# Designing a nanobody against an ArsR family regulator

The target was an ArsR family transcriptional regulator from Bacteriovoracales, possibly just one domain of it. The site took in helical residues including Cys31, Asp32, Glu39, Gln80, Tyr83, Gln87, His90 and Asp91, the strand residue Ile77, and loops at Gly33 to Lys35 and Cys78 to Asp79.

Target sequence: MNKVLKKAPIVAENLKLLAHEGRLKILCFLCDGEKSVSELEELTQLSQSQISQYLKKFEDKKIVRIRKDGKWSYYQICDQKMYSLIQSLHDIYCN

Starting nanobody: QVQLVESGGGLVQPGRSLRLSCAASGYSFSFFLRAWYRQAPGKQRELVASIRSDGRANYADSVKGRFTISRDNGKNTVYLQMNSLKPEDTAVYYCNVGPEFYWGQGTQVTVSS

This is the structural model for those sequences.
């Protein structure tokens, strides 16, 4: 308990990232493998500009990283703490 | 805690087959990418195959047509069917969940005449 209280500002910031339907959907899909913006458009039904904005935010916070393959960019979740938080959400709501 | 346990490795002759299994416990990974990696002595660990929650698979070029990844979400298990094995497939094979976050202890596959 005491460790969580000391980490409250960081944990709260991470939870704020998840407190939006579009951002949550993107991170959930990225747990199922890397994706391009086009694939995320298909899966989430969000616009390219919305997805790019959210991915930029995640990249700046080092939650996702980008792999370039020619003209294509693929995004991959690279923060284990965020991955574990998504695992917990799946366990609570989808099981 | 999350645990991944590989099984099915062994010593086989070239041209033969092996089937690897990886059972996960402590969490159900039905909605998550599952993968197999391998590491030969003196080499870096490399992706062999991955499988998405919907069954879509991806393979390293060196194993396409010979290896098949599959998953059984009811058993929280992923499989690697390895056919037409070659000496260059000799490695420790590791089960993975997440982008390199969770690893099993590995199972040795040795292909030698």
């Amino acid at each position: 308990m005491n460790k969580v209280l000391k980490k409250a500002p960081i944990v709260a910031e991470n939870l704020k990232l998840l407190a939006h339907e579009g951002r949550l959907k993107i991170l959930c899909f990225l747990c199922d493998g890397e994706k391009s913006v086009s694939e995320l458009e298909e899966l989430t039904q969000l616009s390219q500009s919305q997805i790019s904005q959210y991915l930029k935010k995640f990249e700046d916070k080092k939650i996702v990283r980008i792999r370039k393959d020619g003209k294509w960019s693929y995004y991959q979740i690279c923060d284990q703490k965020m991955y574990s938080l998504i695992q917990s959400l799946h366990d609570i709501y989808c099981n | 805690q999350v645990q991944l346990v590989e099984s099915g490795g062994g010593l086989v002759q070239p041209g033969r087959s092996l089937r690897l299994s990886c059972a996960a416990s402590g969490y159900s990974f039905s909605f998550f990418l599952r993968a197999w990696y391998r590491q030969a002595p003196g080499k870096q660990r490399e992706l062999v195959a991955s499988i998405r929650s919907d069954g879509r698979a991806n393979y390293a070029d060196s194993v396409k047509g010979r290896f098949t990844i599959s998953r059984d979400n009811g058993k929280n298990t992923v499989y690697l069917q390895m056919n037409s094995l070659k000496p260059e497939d000799t490695a420790v094979y590791y089960c993975n969940v997440g982008p390199e976050f969770y690893w099993g202890q590995g199972t040795q596959v040795t292909v030698s005449s």

Residues are numbered sequentially along each chain, not by an antibody scheme, and every replacement was in the nanobody. All structures and outcomes here were computed, and none was tested experimentally.

Mutant 1. Gly98Asp and Phe101Trp were made together in CDR3. Of the two designs, the starting one was predicted to bind far better. Gly98's backbone had hydrogen-bonded to target Tyr83, and Phe101 had rested on target Cys78, Asp79, Gln80 and Tyr83. The mutant could not be placed reliably, and either larger side chain may have crowded the loop.

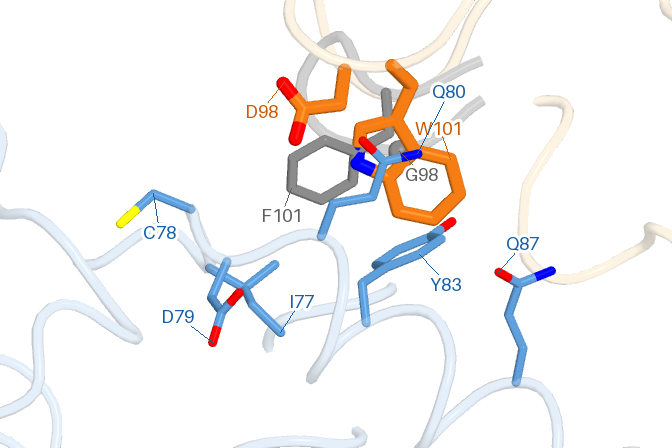
Gly98Asp and Phe101Trp overlaid on the earlier pose near target Gln80 and Tyr83, with old side chains gray, new ones orange and target residues blue. Each close-up shows one of several predicted models, with close polar atoms joined by dashes; some don't hold up in repeat predictions, and the text doesn't count them.

Mutant 2. For Phe101Leu alone, much weaker binding was computed. Of the ring's target partners, leucine kept only Tyr83, while the nanobody's Phe32 left target His90 and its Tyr102 left Tyr83. With the rest of the loop unchanged, the smaller side chain apparently covered too little surface.

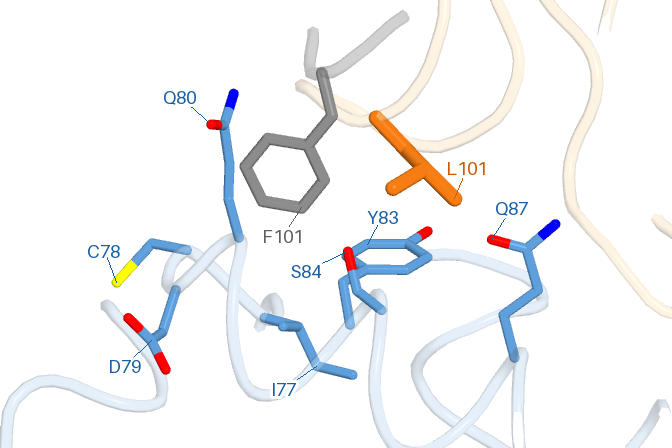
Phe101Leu beside target Cys78, Asp79, Gln80 and Tyr83.

Mutant 3. Compared with the starting design, Pro99Leu in CDR3 showed a loss of predicted affinity. Proline had nestled against target Gln76 and Ile77, which leucine only grazed. Proline's ring restricts the backbone, so it may have held the loop in a shape that fitted.

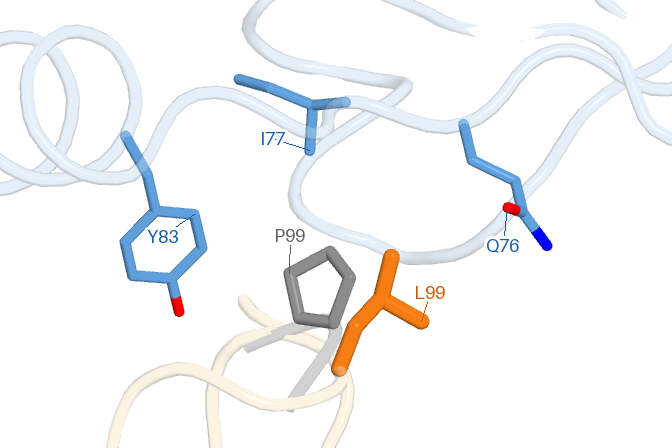
Pro99Leu beside target Gln76, Ile77 and Tyr83.

Mutant 4. Pairing Glu100Asp with Phe101Leu had a favorable predicted effect on binding. Glu100 had made no lasting contact, but Asp100's backbone hydrogen-bonded to target Gln80, and Leu101 lay against Gln80 and Tyr83. The nanobody's Pro99 traded target Ile77 for Cys78 and Gln80, adding a backbone hydrogen bond to the latter. Only Asp100 separated this from mutant 2, so the shorter acid probably helped the leucine-bearing loop settle. Both replacements were kept.

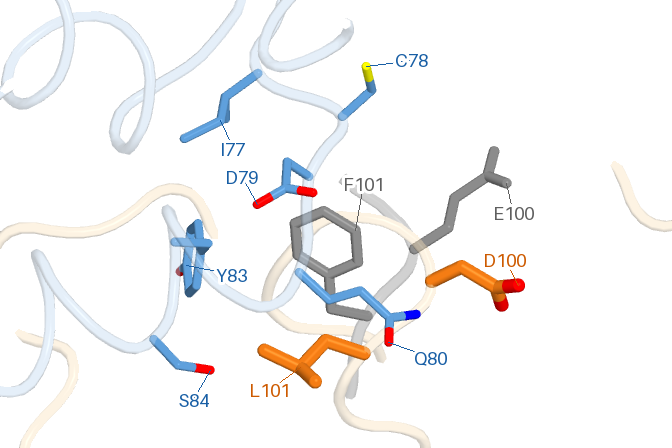
Glu100Asp and Phe101Leu beside target Cys78, Gln80 and Tyr83.

Mutant 5. Between the best design so far and its Arg34Met mutant, the better predicted binder was the mutant. Neither side chain at this CDR1 position touched the target consistently, and the nanobody's Tyr27 and Arg52 lost contacts with target His90 and Lys35, respectively. The contacts did not explain the gain. Met34 was carried forward.

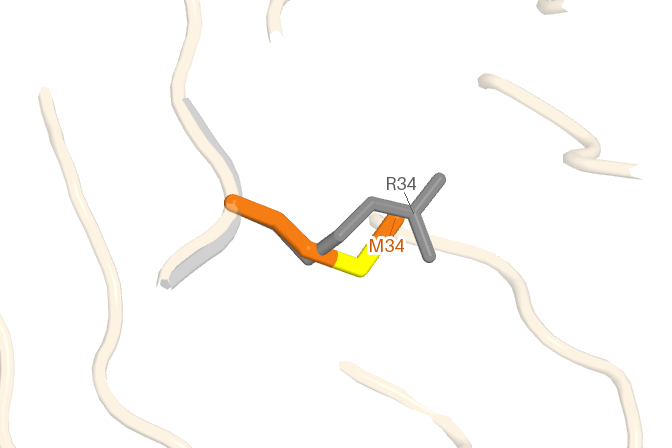
Arg34Met, with no target residue near enough to draw.

Mutant 6. For Leu33Val with Tyr102Leu, the computed binding was far weaker. Leu33, in CDR1, had lain against target Asp32 and Gly33, its backbone hydrogen-bonding to Cys31 and Asp32. Tyr102 had hydrogen-bonded to target Gln87, which a leucine side chain cannot do. No trustworthy pose emerged, so the two effects could not be separated.

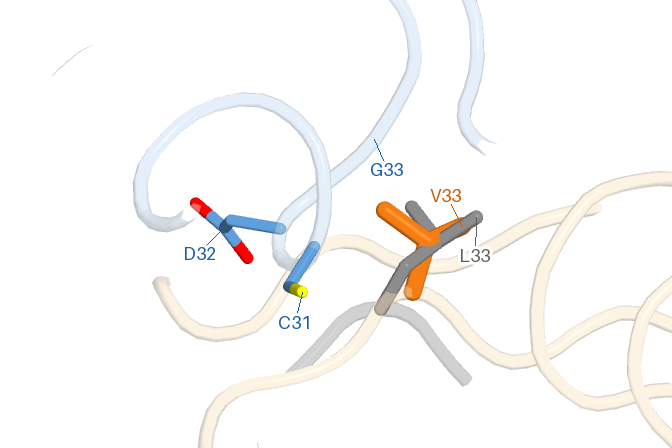
Leu33Val beside target Cys31, Asp32 and Gly33.

Mutant 7. Next to the best design so far, Tyr27Met with Leu33Lys lost much predicted affinity. Tyr27, in CDR1, had touched target Gln87 and Asp91 and hydrogen-bonded to the Gln87 backbone. Methionine lacks that hydroxyl, and lysine put a charge where leucine had packed. Either could have mattered, but the pose was too uncertain to tell.

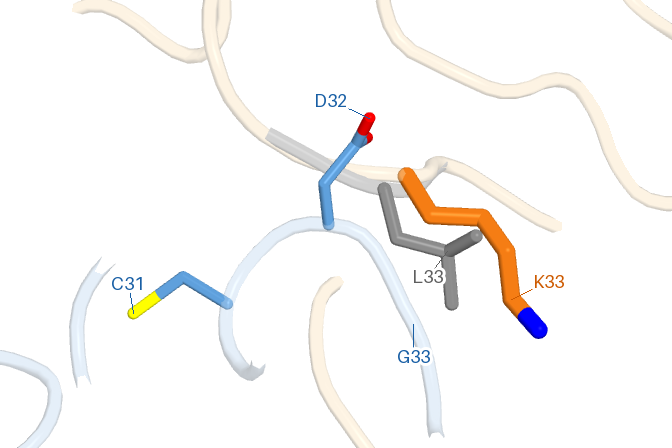
Leu33Lys beside target Cys31, Asp32 and Gly33.

Mutant 8. The combination of Leu33Tyr and Leu101Val was predicted to be unfavorable for binding. Tyr33 touched target Cys31, Asp32 and Gly33 but lacked leucine's backbone hydrogen bond to Cys31. Val101 still met target Gln80 and Tyr83, although neighboring Pro99 exchanged its packing on Gln80 for Ile77. Both loops may have fitted less snugly.

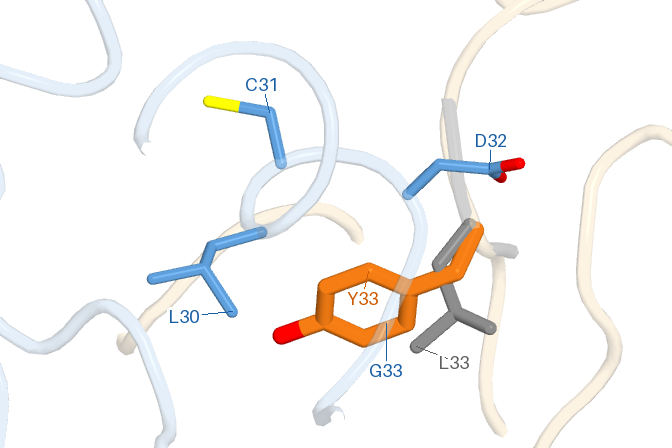
Leu33Tyr beside target Leu30, Cys31, Asp32 and Gly33.

Mutant 9. Tyr102Ser was set against the best design so far, and the unchanged design was the better predicted binder. Tyrosine had leaned on and hydrogen-bonded to target Gln87, whereas serine made no consistent contact, probably being too short to reach. The nanobody's Tyr27 and Pro99 also lost hydrogen bonds to target Gln87 and Gln80, respectively.

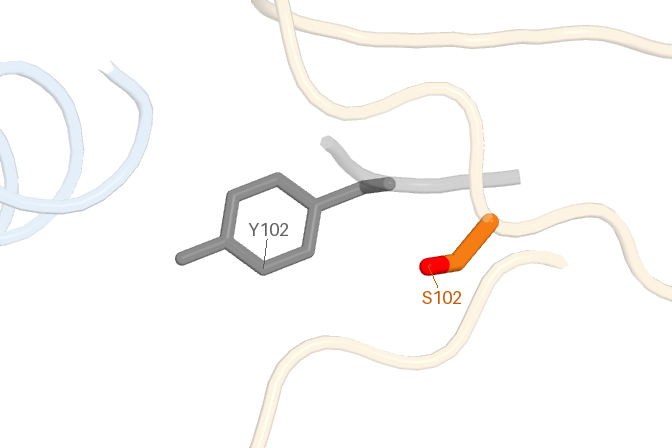
Tyr102Ser, with the old nanobody overlaid on the new pose and no target residue near enough to draw.

Mutant 10. Weaker binding was computed for Leu33Phe with Leu101Ile. Phe33 stayed on target Asp32 and Gly33 but lost the backbone hydrogen bond to Cys31. Ile101 kept leucine's partners, while Pro99 stopped packing against target Gln80. This echoed mutant 8, suggesting that a ring at nanobody position 33, a branch near the backbone at 101, or both, fitted poorly.

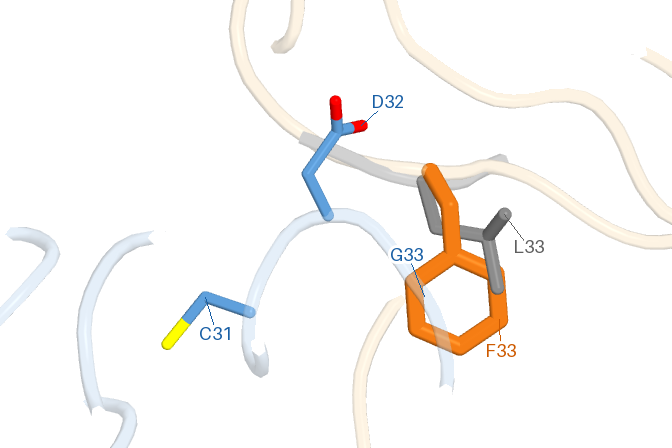
Leu33Phe beside target Cys31, Asp32 and Gly33.

Mutant 11. Relative to the best design so far, Arg52His with Ser53Gly in CDR2 showed a large drop in predicted affinity. Arg52 had formed a salt bridge with target Glu39 and hydrogen-bonded to the Glu34 backbone, but the shorter, mostly neutral histidine reached only Asp32. Gly53 kept a backbone hydrogen bond to target Asp32 but lost serine's side-chain bond. The pose shifted, and the nanobody's Arg56 also parted from Glu39. This acidic patch probably needed the charge and hydrogen-bond donors that were removed.

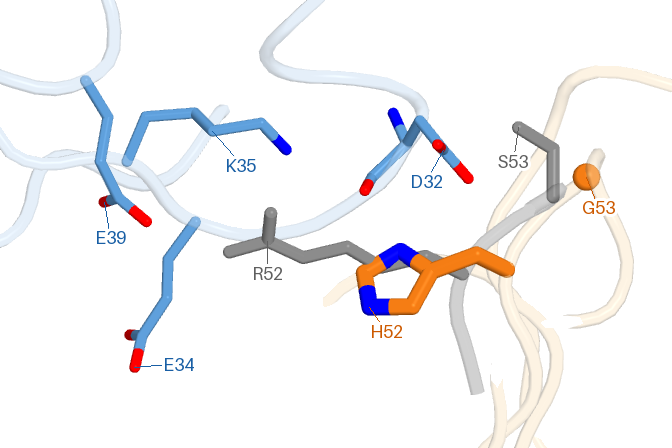
Arg52His and Ser53Gly beside target Asp32, Glu34, Lys35 and Glu39.

Mutant 12. The predicted effect of Leu33Gly with Pro99Asn was strongly unfavorable. Gly33 in the nanobody kept only a backbone hydrogen bond to target Asp32. Asn99 abandoned proline's target partners, Cys78, Gln80 and Tyr83, for Gln76 and Ile77. The pose moved, perhaps because both loops had become more flexible, and a new salt bridge from Asp100 to target Arg65 did not compensate.

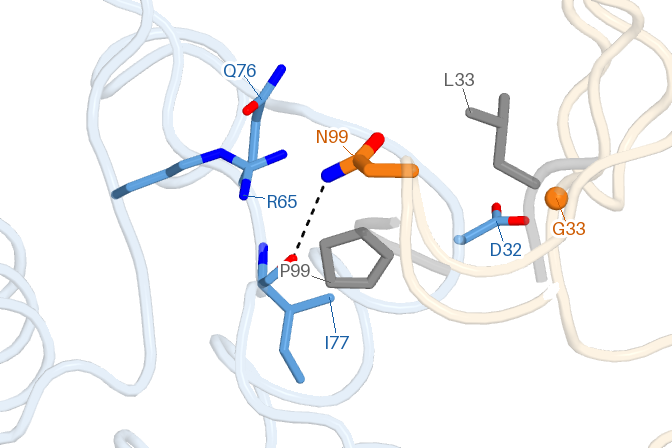
Leu33Gly and Pro99Asn near target Asp32, Arg65, Gln76 and Ile77, with the old nanobody overlaid on the new pose.

Mutant 13. Given Leu33Pro with Arg56Lys or the best design so far, the prediction strongly preferred the latter. The mutant had no dependable pose. Proline lacks a backbone NH, which could have disrupted Leu33's hydrogen bonding with target Cys31 and Asp32. Lysine kept the charge of Arg56, which had paired with target Glu39, but its share of the loss was unknown.

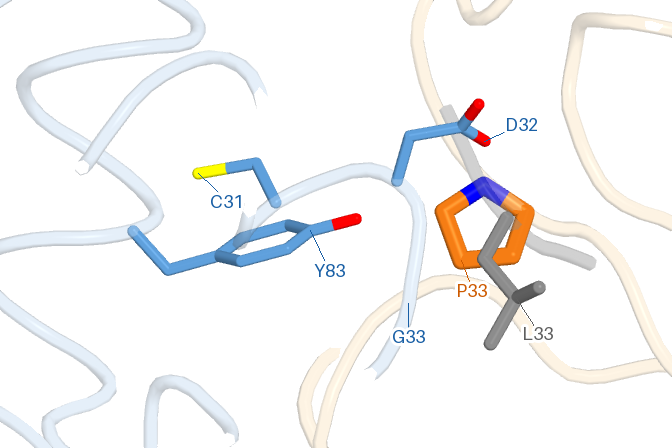
Leu33Pro beside target Cys31, Asp32, Gly33 and Tyr83.

Mutant 14. Pro99Arg was computed to weaken binding greatly. Proline's contacts with target Cys78, Gln80 and Tyr83 vanished, and the arginine sat near target Arg65, where like charges probably repelled. The nanobody's Leu33 also lost its backbone hydrogen bond to target Cys31.

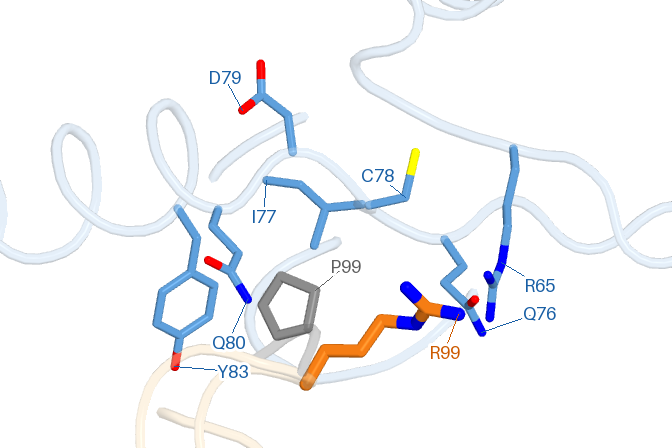
Pro99Arg near target Arg65, Cys78, Gln80 and Tyr83.

Mutant 15. Against the best design so far, Pro99Asn alone showed a steep fall in predicted affinity. Asparagine gave up proline's contacts and merely brushed target Arg65, while neighboring Asp100 lost its hydrogen bond to target Gln80. With hydrophobic, charged and neutral polar replacements all faring worse, proline's shape seemed to be what mattered.

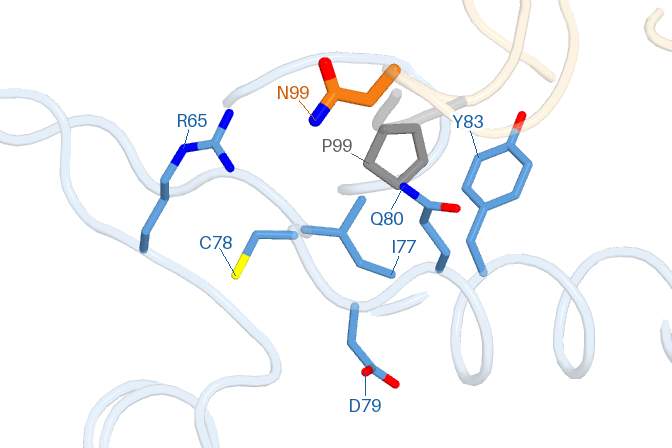
Pro99Asn near target Arg65, Cys78, Gln80 and Tyr83.

Mutant 16. Ser53Thr with Pro99Leu was predicted to be highly unfavorable, and no convincing pose was found. Ser53 had hydrogen-bonded to target Asp32, and Pro99 had fitted against target Cys78, Gln80 and Tyr83. Mutant 3 made leucine the likelier cause, though threonine's extra methyl group may have contributed.

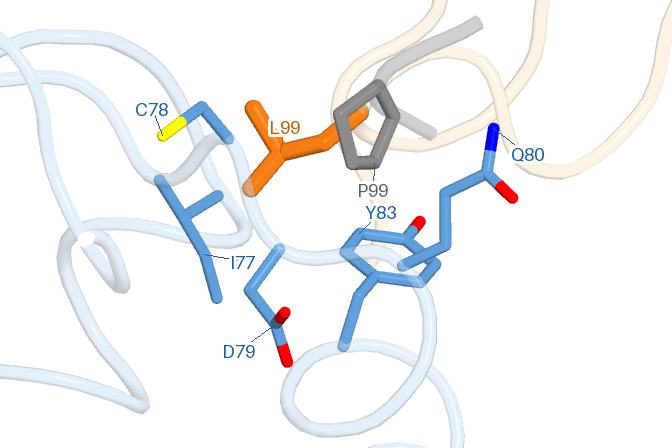
Pro99Leu overlaid on the earlier pose near target Cys78, Gln80 and Tyr83.

Mutant 17. Tyr27Thr and Phe32Asn were made in CDR1, and this mutant was predicted to bind better than the best design so far. Thr27 hydrogen-bonded to target Gln87 and Asp91. Phe32 had packed against target Cys31, Tyr83, Gln87 and His90, whereas Asn32 hydrogen-bonded to Tyr83 and Gln87. The nanobody's Ser28 and Phe29 gained contacts with Gln87 as its Tyr102 lost them, and its Phe31 reached target Cys31. Smaller polar side chains may have let the loop settle against this polar helix face. Neither was tested alone, and both were kept.

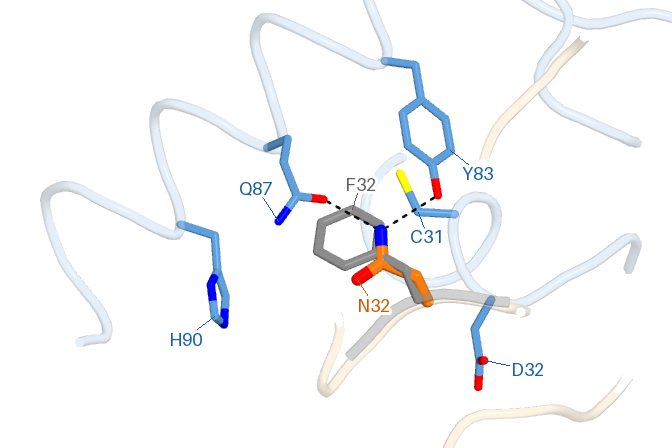
Phe32Asn beside target Cys31, Tyr83, Gln87 and His90.

The best design overall was mutant 17, carrying Tyr27Thr, Phe32Asn, Arg34Met, Glu100Asp and Phe101Leu. It was predicted to bind far better than the starting nanobody, with a confidently modelled interface.

Final nanobody: QVQLVESGGGLVQPGRSLRLSCAASGTSFSFNLMAWYRQAPGKQRELVASIRSDGRANYADSVKGRFTISRDNGKNTVYLQMNSLKPEDTAVYYCNVGPDLYWGQGTQVTVSS

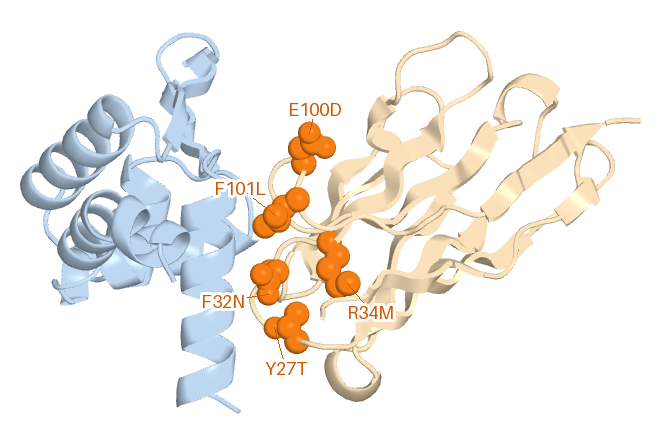
The final complex, with the target pale blue, the nanobody pale orange and side chains that differ from the start as orange spheres.

## What the predictions favor for this target

In CDR1, the predictions favored small polar side chains, Thr27 and Asn32 together, hydrogen-bonding to target Tyr83, Gln87 and Asp91, with Phe31 supplying hydrophobic packing. They also favored Leu33, with its backbone paired to target Cys31, although every alternative there came with a second replacement. Met34 helped without steady contact.

In CDR2, they favored a long, positive Arg52 reaching target Glu39, alongside Ser53's hydroxyl for target Asp32.

In CDR3, they favored a rigid Pro99 against target Cys78, Gln80 and Tyr83, followed by Asp100 and Leu101 as a pair. Position 102 preferred tyrosine, which ended up against target Tyr83 and hydrogen-bonded to Ser84.

The clearest things to avoid were replacing Pro99, shrinking Tyr102 to serine, introducing Leu101 while Glu100 remained, and stripping the arginine and serine from CDR2 together.